The binder covers a surface of β-strands and flanking loops on a cupin domain-containing protein from Actinomycetes. It is a 65-residue minibinder that slots its own strand between two target strands, while its helices reach the loops nearby.

Target sequence: MTKEPVSLAHALASFSEQWSPRIVTGVNDYDVRVAKVEGEHVWHVHDHTDEFFLVLDGELHIGLREEAGERTVVLPKGSVFTVPRGTAHKPYAPV

Starting binder: QTVVLDVYSRAEQERDMREGDAEVRRLAAEGKIKDAEEYLAFLEREWADFAPGEAARLRQKYLGR

The two are predicted to dock like this:
């Protein structure tokens, strides 16, 4: 299947729902998704995959439950972070 | 609002869907209808793109509504 470039601006303009990821492209067996977020999500864990995050606008906080204890990483616009598989995490977006 | 991009395994998404089905079934079987409805609302948003209508199918299947 022939792929075409995807405008993230157009993809983001096509929906308003929060915490509702939309697939913009695929790479191997992974989907690249964009989402609009506000407030808290829930704690969850992915046993079989890392999860990569890039902040396109605003600021994302990610609570992490690691063997050493709980911590929160703060991702301002332009930041990236990979949550390792097996690590429980909770994304949170201040208004 | 904050806008994020993530990269997530398609196979893990499919596992999440199987786990979601099982969890709705468990909550319904235990009579925890409010919890099941809250979970279904969460799933409806999470699955809107890759599995549209699946949360509604689970609601009908396990809760009859």
């Amino acid at each position: 299947m022939t792929k075409e470039p995807v405008s993230l601006a157009h993809a983001l303009a096509s929906f308003s729902e929060q915490w509702s990821p939309r697939i913009v492209t695929g790479v191997n067996d992974y989907d690249v998704r964009v989402a609009k977020v506000e407030g808290e999500h829930v704690w969850h864990v992915h046993d079989h995959t890392d999860e990569f995050f890039l902040v396109l606008d605003g600021e994302l906080h990610i609570g992490l439950r690691e063997e050493a204890g709980e911590r929160t990483v703060v991702l301002p616009k332009g930041s990236v972070f990979t949550v390792p598989r097996g690590t429980a995490h909770k994304p949170y977006a201040p208004v | 609002q904050t806008v994020v991009l993530d990269v997530y395994s398609r196979a893990e998404q499919e596992r999440d869907m199987r786990e979601g089905d099982a969890e709705v079934r468990r909550l319904a079987a235990e009579g925890k209808i409010k919890d099941a409805e809250e979970y279904l609302a969460f799933l409806e948003r999470e699955w809107a793109d890759f599995a549209p209508g699946e949360a509604a199918r689970l609601r009908q299947k396990y809760l009859g509504r």

All structures and binding effects here are computed; none was measured. Each mutant is compared with its parent sequence, the best design so far.

## Mutant 1: V7L/E12I

Binder Val7 rests against target Tyr30 and Phe52, and binder Glu12 against the target's His46–Thr49 loop. What does V7L/E12I do?

Prediction: Binding is expected to weaken sharply. Leu7 loses the backbone hydrogen bond to Phe52, and Ile12 touches only Thr49. Either loss could be responsible.

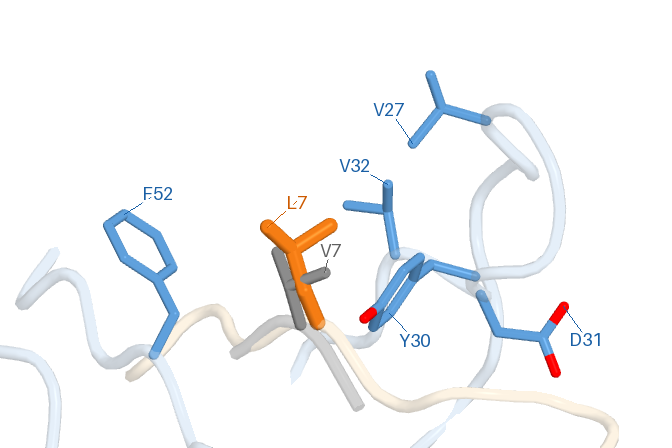
V7L near target Tyr30, Val32 and Phe52, with the old side chain gray, the new one orange and target residues blue. These views use one predicted model apiece and draw its polar contacts as dashes; some don't hold up in repeat predictions, and the text doesn't count them.

## Mutant 2: L5F/R10K

Binder Leu5 sits among target Val32, Val34, Leu54 and Leu56; binder Arg10 pairs with target Asp31 and hydrogen-bonds to the nearby backbone. How does L5F/R10K fare?

Prediction: Predicted affinity falls steeply. Phe5 keeps leucine's neighbours, while Lys10 keeps the salt bridge but loses hydrogen bonds to target Asn28 and Tyr30. Crowding by the ring or those missing bonds may explain it.

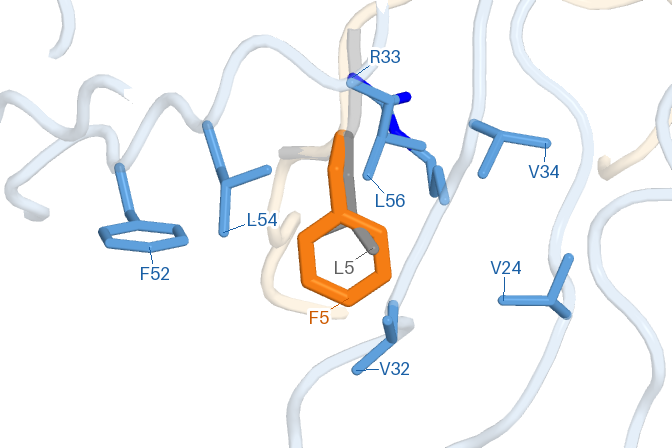
L5F among target Val32, Val34, Leu54 and Leu56.

## Mutant 3: D16G

Binder Asp16 only grazes target His46. What happens when D16G removes its side chain?

Prediction: Predicted binding is essentially unchanged. Gly16 makes no steady contact, suggesting that the aspartate contributes little here. The parent sequence stays.

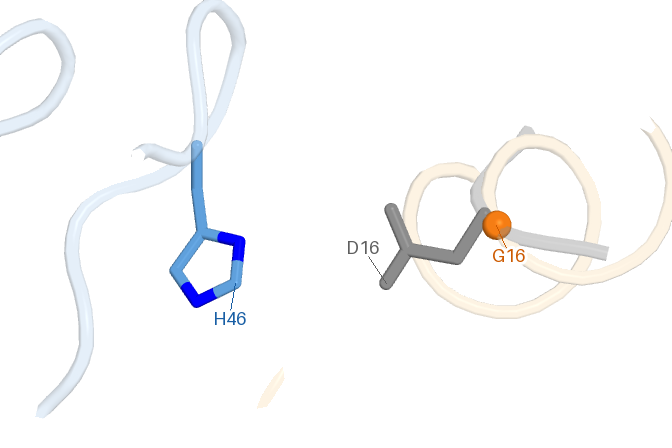
D16G beside target His46.

## Mutant 4: D6S/E46H

Binder Asp6 forms a salt bridge with target Arg33, close to the like-charged target Glu51. Binder Glu46 hydrogen-bonds to target His41. What follows from D6S/E46H?

Prediction: The mutant is about level by the score and is not kept. Ser6 hydrogen-bonds to Arg33, and His46 shifts to target Trp19 and Pro21. The two effects could be small, or could cancel.

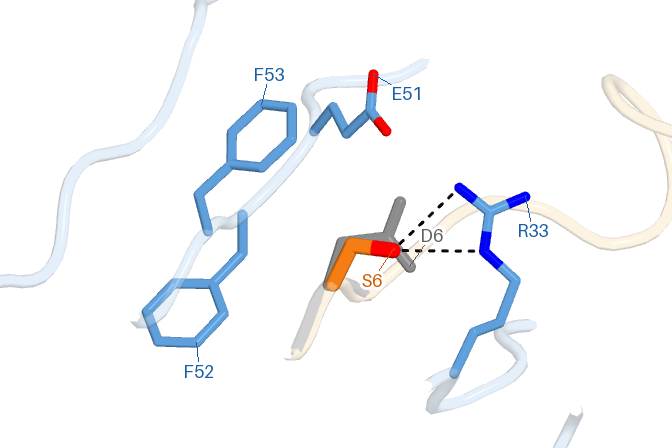
D6S near target Arg33, Glu51 and Phe53.

## Mutant 5: Y8L

Binder Tyr8 lies against target Arg33, His46, Thr49 and Glu51, hydrogen-bonding to the histidine. How does the site respond to Y8L?

Prediction: The substitution is predicted to improve binding and joins the parent sequence. Leu8 gives up that bond and the Thr49 contact, but binder Ser9 now hydrogen-bonds to Thr49 and binder Val7 reaches target Val32. A smaller side chain may let the strand settle more snugly.

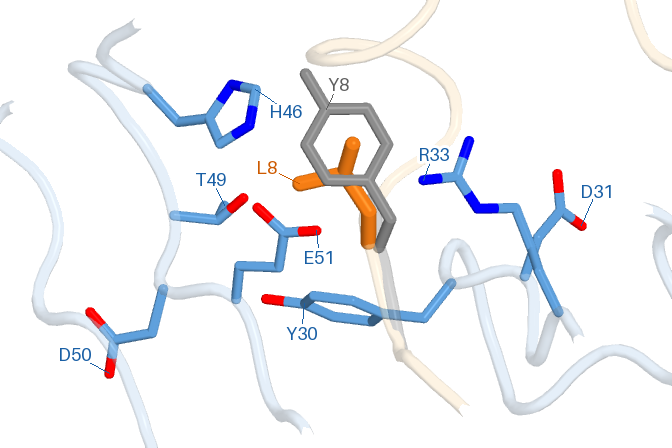
Y8L among target Arg33, His46, Thr49 and Glu51.

## Mutant 6: T2D/V7S

Binder Thr2 touches target Val37 and Gly58–Leu60, while binder Val7 meets target Tyr30, Val32 and Phe52. Where does T2D/V7S lead?

Prediction: By the model, this mutant is far less likely to bind. Asp2 retains most of its neighbours, whereas Ser7 keeps only its backbone pairing. Lost hydrophobic contact at position 7 is a plausible cause, though it is not tested alone.

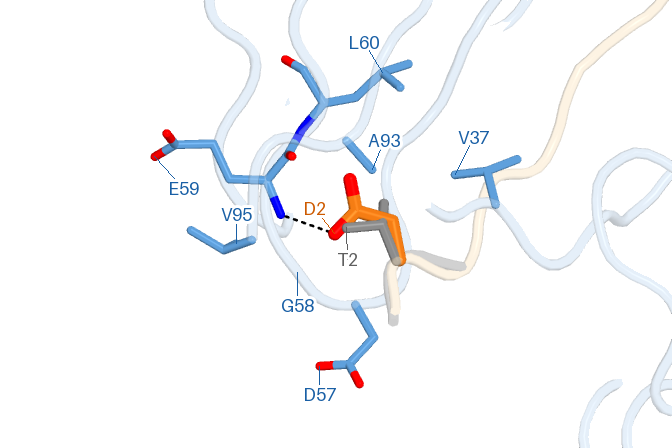
T2D near target Val37, Glu59, Leu60 and Ala93.

## Mutant 7: F50H

Binder Phe50, in a loop, brushes target Ile23 and Asp31. What is the effect of F50H?

Prediction: Predicted binding is greatly reduced. His50 still skims Ile23, and some hydrogen bonds from binder Ser9, Arg10 and Glu12 disappear. The sparse contacts at position 50 do not explain so large a drop.

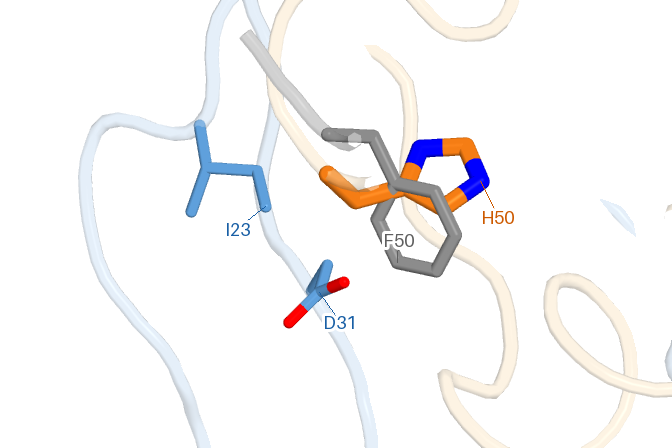
F50H beside target Ile23 and Asp31.

## Mutant 8: V3M/S9D

Binder Val3 contacts target Leu12, Leu56 and Asp57; binder Ser9 touches target Tyr30 and hydrogen-bonds to target Thr49. How does V3M/S9D compare?

Prediction: It is inferior by the score. The Met3 side chain leaves Leu56 and Asp57 for target Lys36, and Asp9 bonds to Thr49 through its backbone instead. Binder Glu12 also loses its hold on target His48, so a disturbed loop contact may contribute.

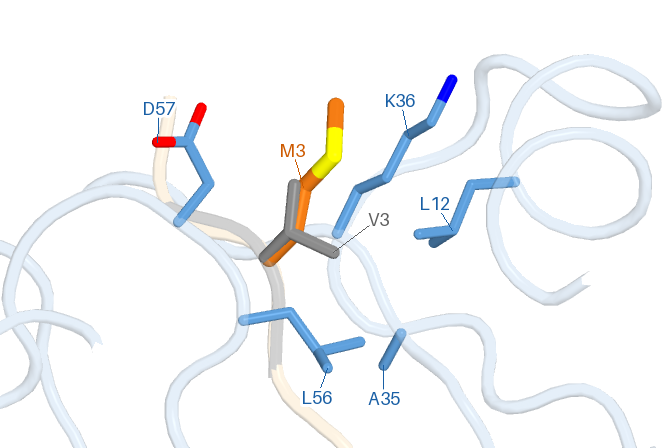
V3M among target Leu12, Lys36, Leu56 and Asp57.

## Mutant 9: D6S

Binder Asp6 still pairs with target Arg33 and touches target Phe53. What does D6S do by itself?

Prediction: Predicted affinity falls. Ser6 replaces the salt bridge with a hydrogen bond, suggesting that the charge is useful despite target Glu51 nearby. E46H may have offset this cost in mutant 4, although the parent sequence also differed.

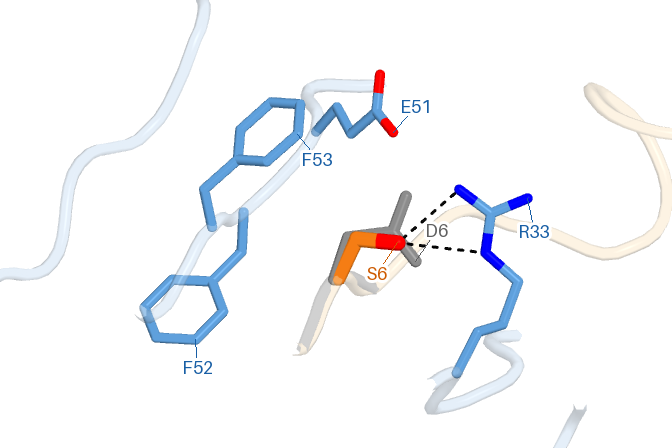
D6S beside target Arg33, Glu51 and Phe53.

## Mutant 10: L5D

Binder Leu5 is surrounded by target Val32, Val34, Phe52, Leu54 and Leu56. What comes of L5D?

Prediction: It is predicted to impair binding severely. Asp5 keeps the backbone pairing but touches only Leu54 and Leu56. Burying a carboxylate among nonpolar groups probably strips away its water with nothing in return.

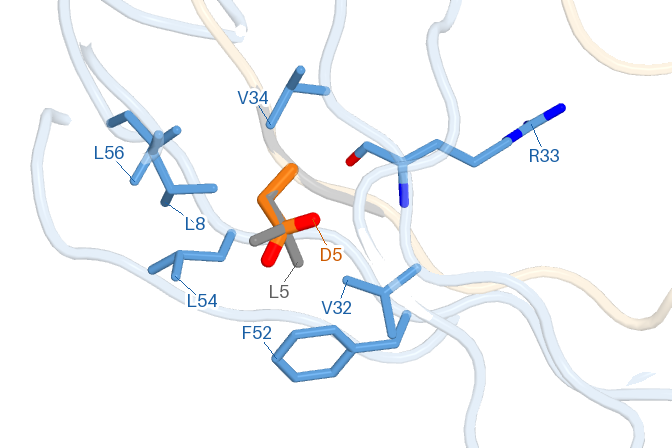
L5D among target Val32, Val34, Phe52, Leu54 and Leu56.

## Mutant 11: F42R/D49W

Binder Phe42 leans on target His41. Binder Asp49 touches target Arg22 and hydrogen-bonds to the backbone of target Ile23. What about F42R/D49W?

Prediction: The mutant is far inferior by the score. Arg42 hardly reaches His41, and Trp49 lies against Arg22 and Ile23 without the hydrogen bond. Losing either the aromatic contact or the polar anchor could account for this.

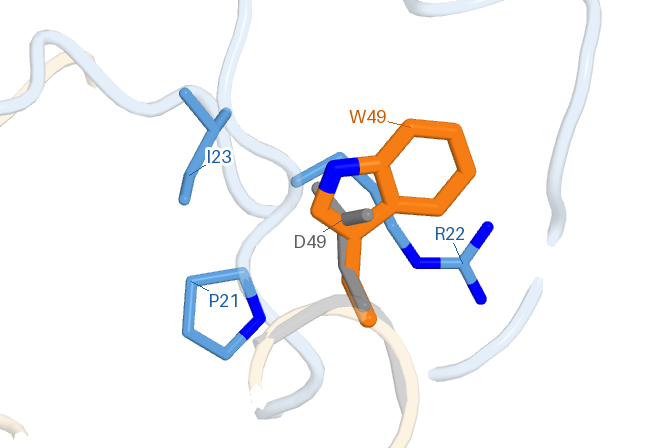
D49W near target Pro21, Arg22 and Ile23.

## Mutant 12: Q1S/E46M

Binder Gln1 touches target Lys36, and binder Glu46 hydrogen-bonds to target His41. What does Q1S/E46M bring?

Prediction: Predicted affinity rises, and both substitutions enter the parent sequence. Ser1 makes only glancing contacts, while Met46 settles against target Trp19 and Pro21. That nonpolar patch plausibly suits methionine, but the two contributions cannot be separated.

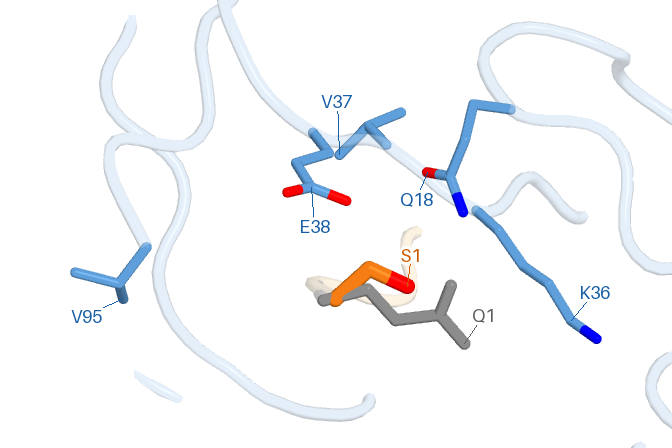
Q1S near target Gln18, Lys36 and Glu38.

## Mutant 13: S1T/E12S

Binder Ser1 scarcely meets the target, whereas binder Glu12 touches target His46 and hydrogen-bonds to target His48 and Thr49. How does S1T/E12S turn out?

Prediction: Predicted binding is reduced. Thr1 contacts target Lys36; Ser12 keeps His46 and a bond to Thr49 but loses the bonds to the loop's backbone. Serine may be too short, although Thr1 could share the blame.

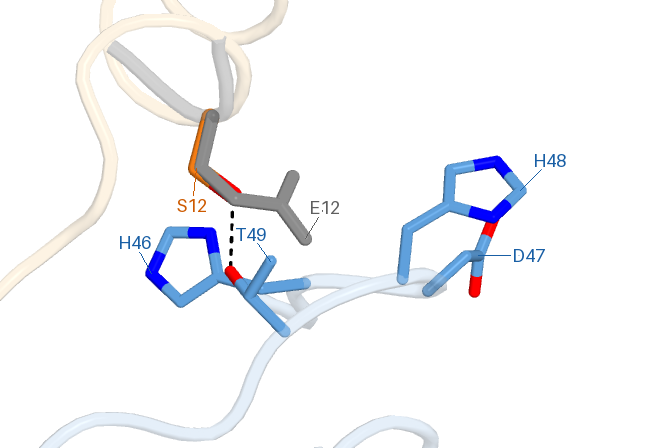
E12S beside target His46, His48 and Thr49.

## Mutant 14: V3E

Binder Val3 lies against target Leu12, Leu56 and Asp57. What happens when V3E places a charge there?

Prediction: Predicted affinity holds about steady, and the parent sequence keeps valine. Glu3 preserves the backbone pairing and the Leu12 contact, though it approaches the like-charged Asp57. The backbone may matter more here than the side chain.

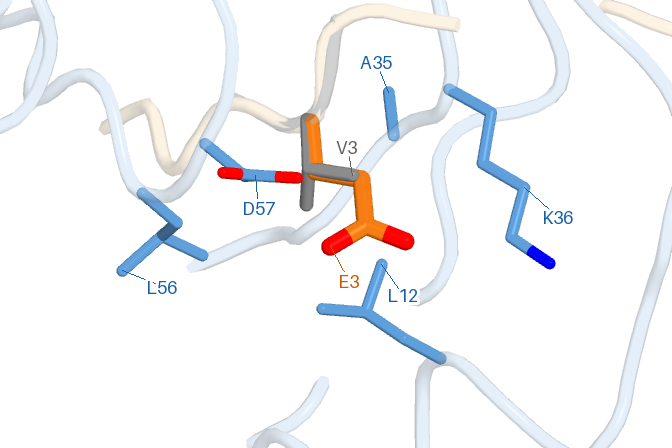
V3E among target Leu12, Leu56 and Asp57.

## Mutant 15: L5T

Binder Leu5 occupies the hydrophobic patch around target Val34 and Leu54. How does the smaller, uncharged side chain of L5T fare?

Prediction: This mutant is less likely to bind, by the model. Thr5 retains only the backbone pairing with Leu54, probably because it is too short and polar to fill the patch.

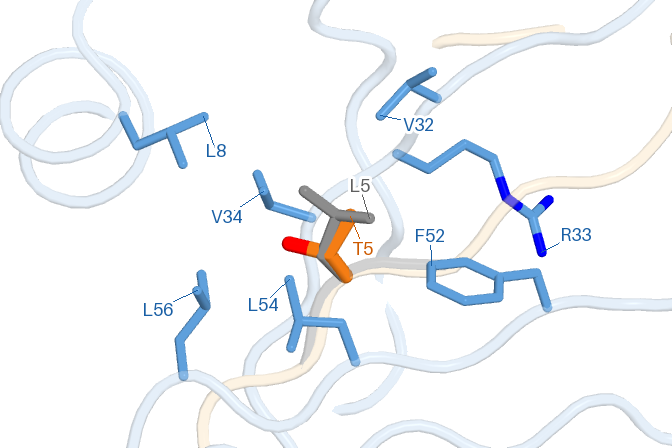
L5T among target Val32, Val34, Phe52, Leu54 and Leu56.

## Mutant 16: S9T

Binder Ser9 touches target Tyr30 and hydrogen-bonds to target Thr49. What does the added methyl group of S9T do?

Prediction: The substitution is predicted to impair binding. Thr9 touches target Asp29, Tyr30 and Thr49 but loses the hydrogen bond, and binder Arg10 loses its salt bridge to target Asp31. The branch may push these polar groups out of alignment.

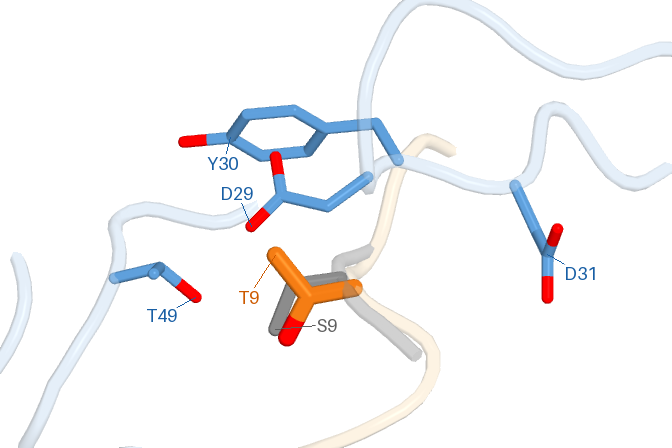
S9T near target Asp29, Tyr30, Asp31 and Thr49.

## What this target wants

The best design is mutant 12, which carries Q1S/Y8L/E46M. Its predicted binding is greatly improved over the start, and its interface is modelled with confidence.

Final binder: STVVLDVLSRAEQERDMREGDAEVRRLAAEGKIKDAEEYLAFLERMWADFAPGEAARLRQKYLGR

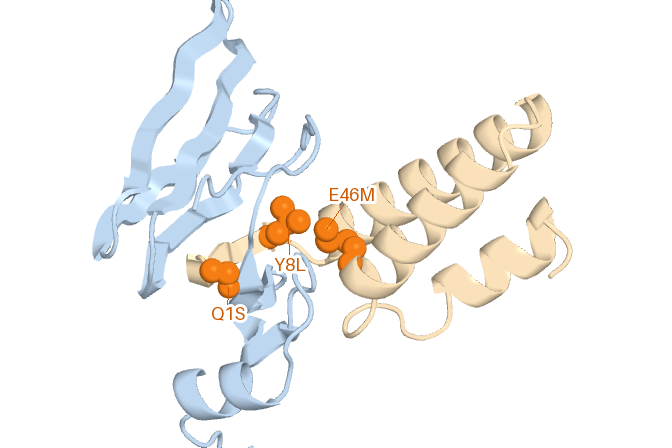
The final complex, with the target pale blue, the binder pale orange and the Q1S/Y8L/E46M side chains as orange spheres.

The predictions favor a binder strand paired through its backbone from position 2 to 8. On it, Leu5 fills the target's hydrophobic patch with Val7 alongside, Asp6 meets target Arg33, and leucine outperforms tyrosine at position 8. Next come a small Ser9 and the long, charged Arg10 and Glu12, which hydrogen-bond to the target's loops. Farther along, the predictions favor keeping binder Phe42, Asp49 and Phe50, with Met46 against target Trp19 and Pro21. Support for positions 7, 10, 12, 42, 46 and 49 comes only from paired substitutions.

The binder tolerates glutamate at position 3 and glycine at 16. The predictions argue against a short polar or charged residue at 5, serine at 6, threonine at 9 and histidine at 50.